The binder covers a helical surface of an HTH gntR-type domain-containing protein, where glutamates and basic side chains lie among leucines and glutamines. The binder is a nanobody, numbered sequentially along its chain rather than by an antibody scheme. All structures and binding changes here are computed, and none has been checked by experiment.

Target sequence: MNIIISNSSQDPIYVQIRKQLSQLILNGGLKGGDQLPSIRSLAKELQISVITTKRAYEELEKEGYIETVAGKGTYVSRKNNELLKEQRLRLLESKVEELVNESKVLQLSLEDLQQMIACLYKGE

Starting nanobody: EVQLLESGGGLVQPGGSLRLSCAASGRTSSIREWGWFRQAPGKGREFVATIGWLLGRTYYGDSVKGRFTISRDNSKNTAYLQMNSLRAEDTAVYYCAAGDSYTVSSGRPEDYAYWGQGTQVTVSS

Here is the predicted structure of the unmutated complex.
């Protein structure tokens, strides 16, 4: 897990942690059921306060990204809640926009894109 | 660089309906998400609804689910909020919001870069 803290960012450190962890969960870099570092371990790794790290984890848990299991630690949530599903679909929309923009640069037609998608979708 | 203007607010009886509109101007091609929030006197800003620009997928706050419908018209750069079965507790200033990225957390005002001035909705007998 690679979290980068920037002193030049306008975001407080806990916001930077929250945004990076939520993005990893949304894009599949962390999967449901994956164990996260303890609050103390992550604070030590990033050389920041335990209070800052705890706040980031609390906000992630409140929003359904992670869950704390007593006696076992903190994990990426396996729950298929409606909000996280919509956020993942928004990420998919952004990937489609990137695909379309690149295709236009390469002068591929809409028909070419449709054929590519149909082939991959059927070839499961 | 995007300006949002709400309209359609007013006074309505309990059980009535209103339709709010939010017209965008300026660099509207950057809009990827629309949202509606509301703020009652003495309370914090409450998330109402959001809709994606591309697929038009929606998400609603629990207090309005089943009664309110968000929609948008990309050709007019406009979002709408149809409010049905209005109750006294729906009385608030309603704010239109727009975001310029696909990464949106519904219920977080910071995910929306642009905000309207608000329109008053009052539900009273």

At the start, CDR1 and CDR2 face the target helix running from E82 to E97, where binder R32, E33, R57 and framework K65 form salt bridges with target E97, R90, E86 and E82, respectively. CDR3 touches that helix too and reaches across to target R18 and E63. Each mutant is built on and compared with the baseline, the best design so far.

## Mutant 1: L54Y

L54Y is predicted to destabilize the complex severely. In the baseline, this CDR2 leucine rests against target E93. With tyrosine, the model cannot place the binder reliably. The longer, rigid ring may not fit, though there are no new contacts to confirm this.

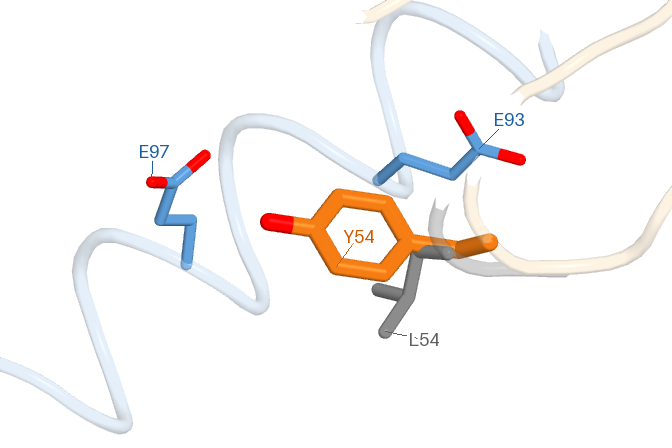
L54Y beside target E93 and E97, with the old side chain in gray, the new one in orange and target residues in blue. Dashes in these pictures mark polar contacts in a single prediction; a bond that most other predictions lack is treated as absent in the text.

## Mutant 2: Y102D

Y102D is predicted to bind worse. The CDR3 tyrosine lies across target E93, S94 and E97 and hydrogen-bonds to E97, while aspartate makes only a hydrogen bond to S94. The binder shifts, gaining contacts through W53, L55 and V104 but losing some through E33, R57 and Y59. A short acid probably replaces a broad ring poorly, especially among glutamates.

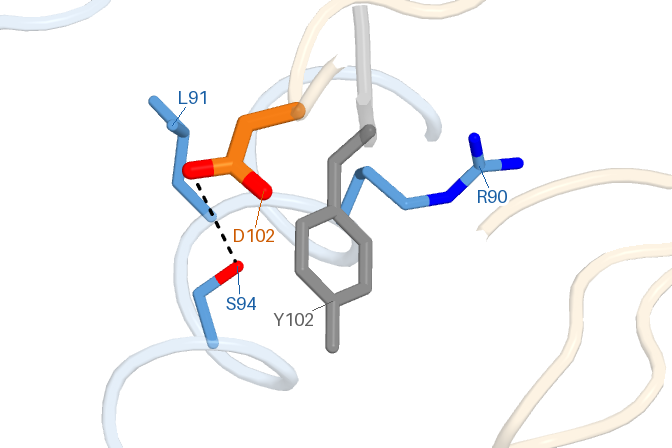
Y102D with target R90, L91 and S94, the old binder overlaid on the new pose.

## Mutant 3: L55I + Y102W

With L55I + Y102W, predicted binding is much weaker. Binder L55 in CDR2 and Y102 in CDR3 both touch target E93 in the baseline, but the mutant has no dependable pose. Isoleucine branches closer to the backbone, and tryptophan is larger and lacks tyrosine's hydroxyl. Either could be responsible.

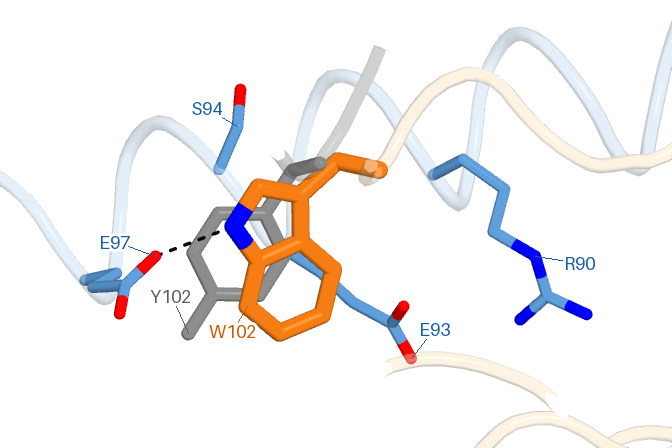
Y102W near target R90, E93, S94 and E97.

## Mutant 4: Y59K

Y59K makes the nanobody far less likely to bind, by the model. The CDR2 tyrosine sits against target E82 and L83, and with lysine no trustworthy arrangement emerges. Although a positive charge might seem to suit E82, the ring's flat surface appears to matter more.

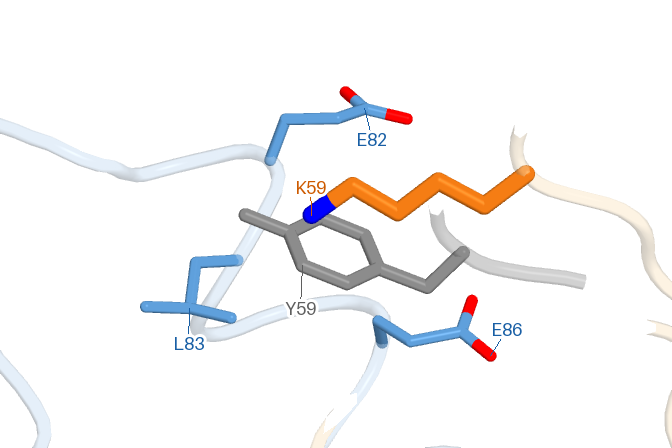
Y59K alongside target E82, L83 and E86.

## Mutant 5: S106R

S106R is predicted to diminish binding sharply. The CDR3 serine only grazes target L83 and Q87, and arginine leaves the binder's placement uncertain. A long, charged side chain may be unwelcome beside the leucine, with target R90 also nearby.

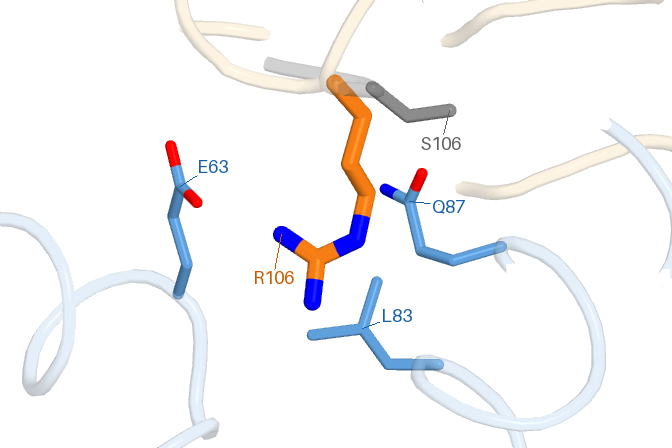
S106R with target E63, L83 and Q87.

## Mutant 6: E33V + S101G

E33V + S101G is predicted to bind far worse. Binder E33 in CDR1 leans on target R90 and forms a salt bridge with it, whereas S101 in CDR3 has no lasting target contact. The mutant yields no reliable complex. Valine cannot keep the charge pair and glycine may loosen the loop, but their effects cannot be separated.

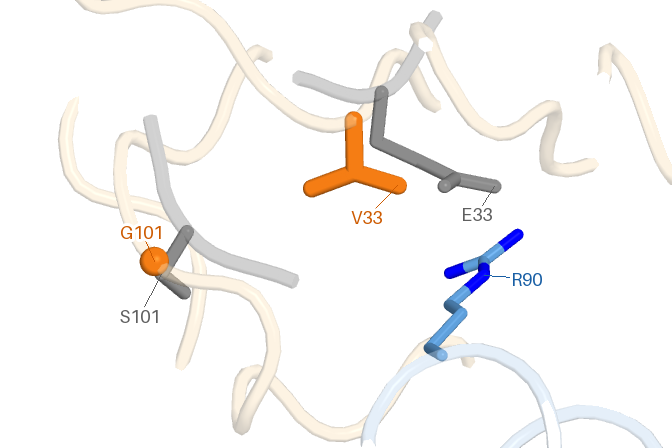
E33V and S101G, shown with target R90.

## Mutant 7: S106F + R108K

S106F + R108K is predicted to stabilize the complex. Where serine hardly reached the target, F106 lies against L83, E86, Q87 and R90, plausibly covering both the leucine and the nonpolar stems of its polar neighbors.

Also in CDR3, binder R108 formed a salt bridge with target E63 but brought its charge close to target R18. K108 still touches R18, avoids that close approach of charges, and bridges to both E59 and E63. Binder D111 gains a salt bridge with R18, although binder E110 now lies near the like-charged target E59. This mutant alone cannot divide the credit, and both substitutions enter the baseline.

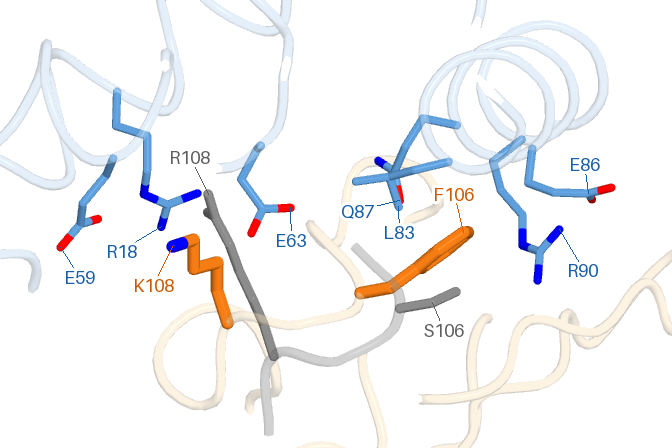
R108K and S106F among target R18, E59, E63, L83, E86, Q87 and R90.

## Mutant 8: R32K + K108R

Predicted binding is much weaker for R32K + K108R. In CDR1, lysine keeps the salt bridge that arginine made with target E97. At binder position 108, arginine loses the bridge to target E59 and again crowds the charge of R18. That is the visible cost, but R32K may also contribute.

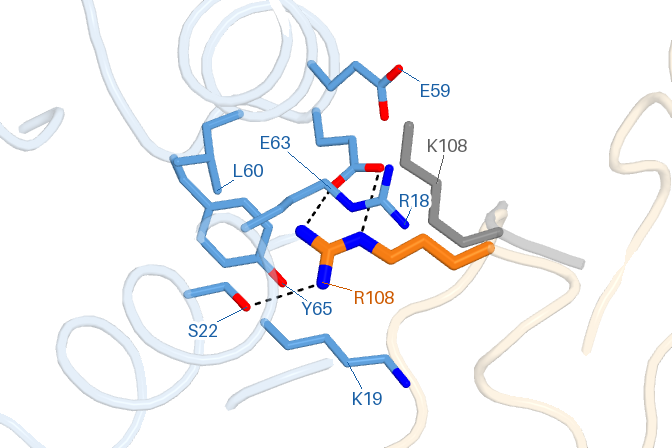
K108R surrounded by target R18, K19, S22, E59, L60, E63 and Y65.

## Mutant 9: L55N

L55N is predicted to diminish binding. Asparagine keeps the CDR2 leucine's contact with target E93 and adds a hydrogen bond to it. That bond may not repay the cost of taking polar groups out of water, or the loss of leucine's nonpolar surface.

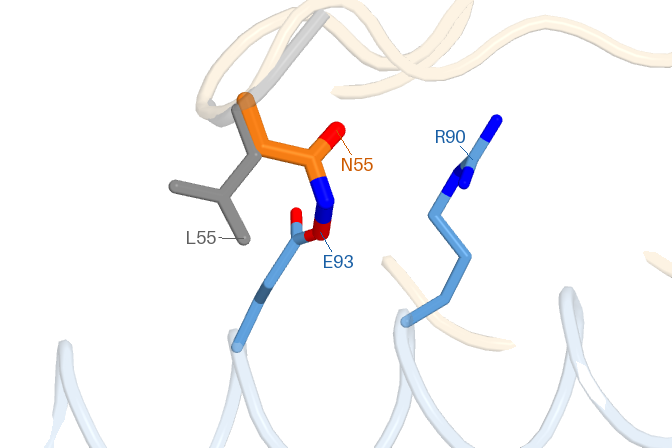
L55N next to target R90 and E93.

## Mutant 10: T50I

T50I is far less likely to bind, by the model. Threonine and isoleucine at this CDR2 position both merely brush target R90, so the contacts do not explain the drop. The added bulk or missing hydroxyl might disturb the nanobody's own loops.

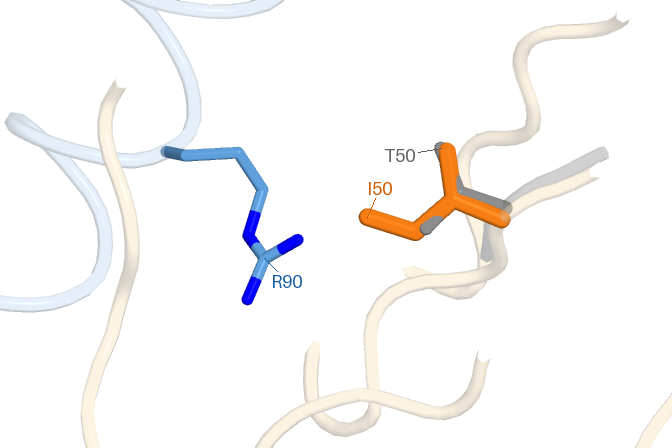
T50I near target R90.

## Mutant 11: K108R

K108R on its own is predicted to bind worse. Arginine keeps the salt bridge to target E63, gives up the one to E59 and puts its charge near R18, which suggests that lysine fits this mixed-charge patch better. The loss is smaller than in mutant 8, so R32K probably did harm there despite keeping its salt bridge.

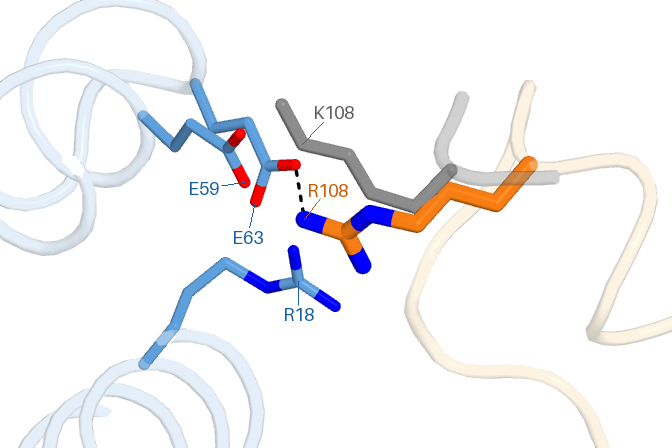
K108R with target R18, E59 and E63.

## Mutant 12: T103E

T103E is predicted to boost binding. Both side chains at this CDR3 position touch target Q23. Elsewhere, binder E33 loses its close packing with target R90 but keeps the salt bridge. These contacts leave the gain unexplained, though a longer-range attraction to the target's basic residues is possible. T103E joins S106F and R108K in the baseline.

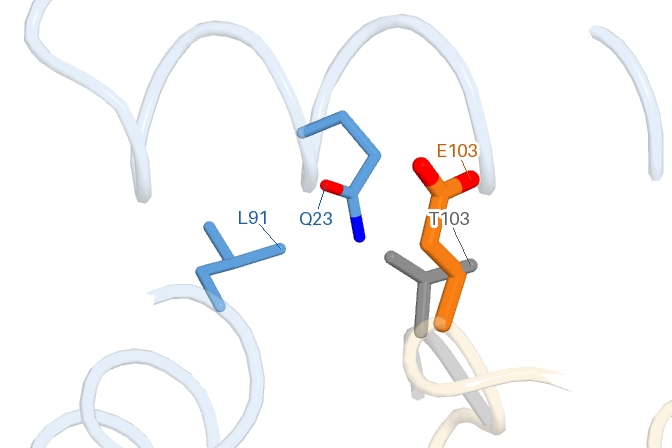
T103E beside target Q23 and L91.

## Mutant 13: E33S + K108Y

E33S + K108Y is predicted to destabilize the complex greatly. Serine trades the salt bridge with target R90 for a hydrogen bond. Tyrosine touches target R18, E59, E63 and Y65 and hydrogen-bonds to the E59 backbone, but forfeits lysine's salt bridges. Binder T50 gains a hydrogen bond to R90, E103 moves from Q23 to L91 and S94, and S105 loses its hydrogen bond to R18. The new contacts apparently cannot replace the charge pairs, though neither substitution can be blamed alone.

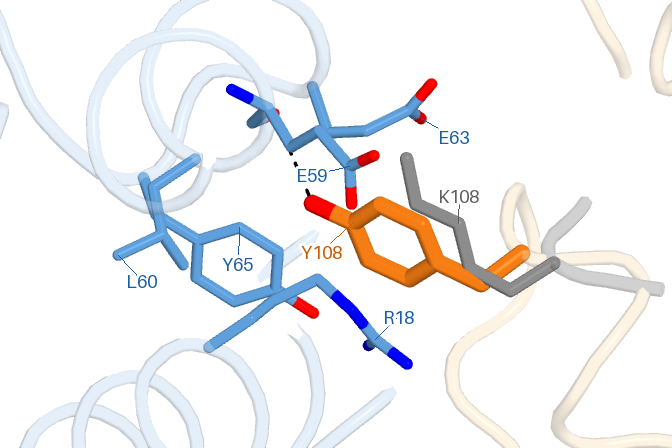
K108Y among target R18, E59, L60, E63 and Y65.

## Mutant 14: K108R

On the baseline carrying E103, K108R is predicted to bind far worse. Arginine again loses target E59 and brings its charge near R18. This time binder E103 also leaves target Q23 and S105 loses its hydrogen bond to R18. This wider disturbance of CDR3 may explain the larger penalty.

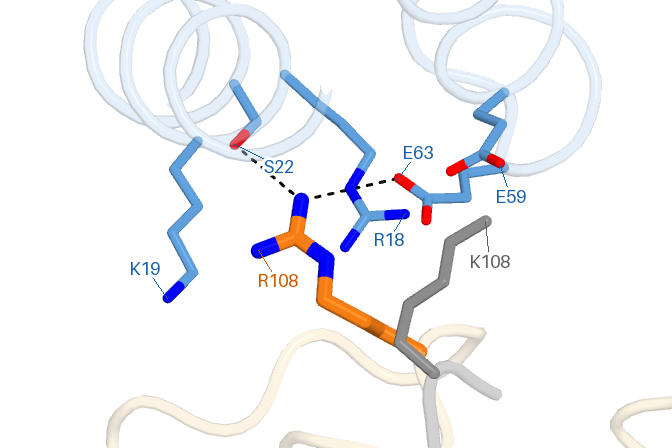
K108R with target R18, K19, S22, E59 and E63.

## Mutant 15: F106S

With F106S, predicted binding is much weaker. Phenylalanine covers target L83, E86, Q87 and R90 and makes a backbone hydrogen bond to Q87, while serine only skims L83 and Q87. Binder K108 also stops touching target R18. This reversal isolates F106 as an important part of the modelled interface.

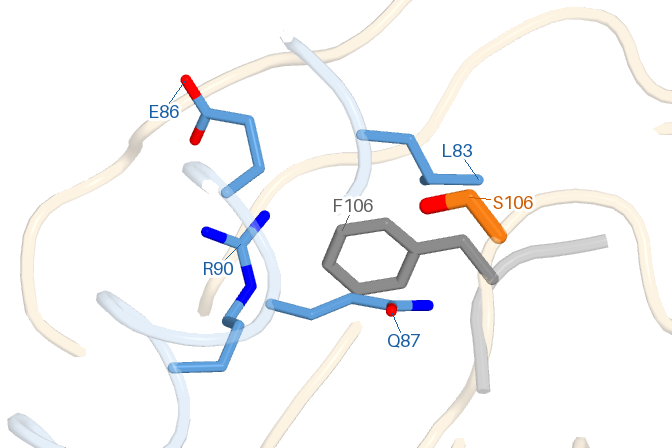
F106S against target L83, E86, Q87 and R90.

## Best design

The best design is mutant 12, carrying T103E + S106F + R108K. It is predicted to bind far better than the start, and its interface is modelled with confidence.

Final nanobody: EVQLLESGGGLVQPGGSLRLSCAASGRTSSIREWGWFRQAPGKGREFVATIGWLLGRTYYGDSVKGRFTISRDNSKNTAYLQMNSLRAEDTAVYYCAAGDSYEVSFGKPEDYAYWGQGTQVTVSS

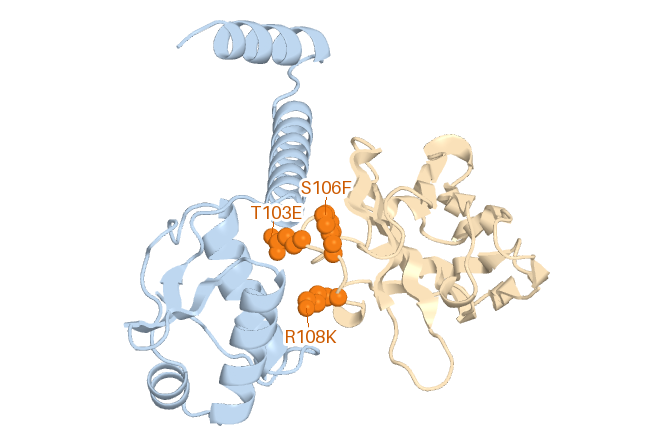
The whole final complex, with the target in pale blue, the binder in pale orange and side chains that differ from the start as orange spheres.

## What this target wants

Along the target's E82 to E97 helix, the predictions favor broad side chains on the binder: phenylalanine at 106 over L83 to R90, tyrosine at 59 against E82 and L83, tyrosine at 102 over E93 to E97, and leucines at 54 and 55 against E93. Salt bridges from binder R32, E33, R57 and K65 accompany them, though none was tested alone.

At the neighboring charged patch, they favor lysine at binder position 108, pairing with target E59 and E63, while binder E110 and D111 meet target R18 and K19. Glutamate is preferred to threonine at 103, for unclear reasons.

The predictions argue against arginine at 106 or 108, charged replacements for the contacting tyrosines, and added bulk at 50 or 54. They also disfavor trading nonpolar surface or salt bridges for hydrogen bonds.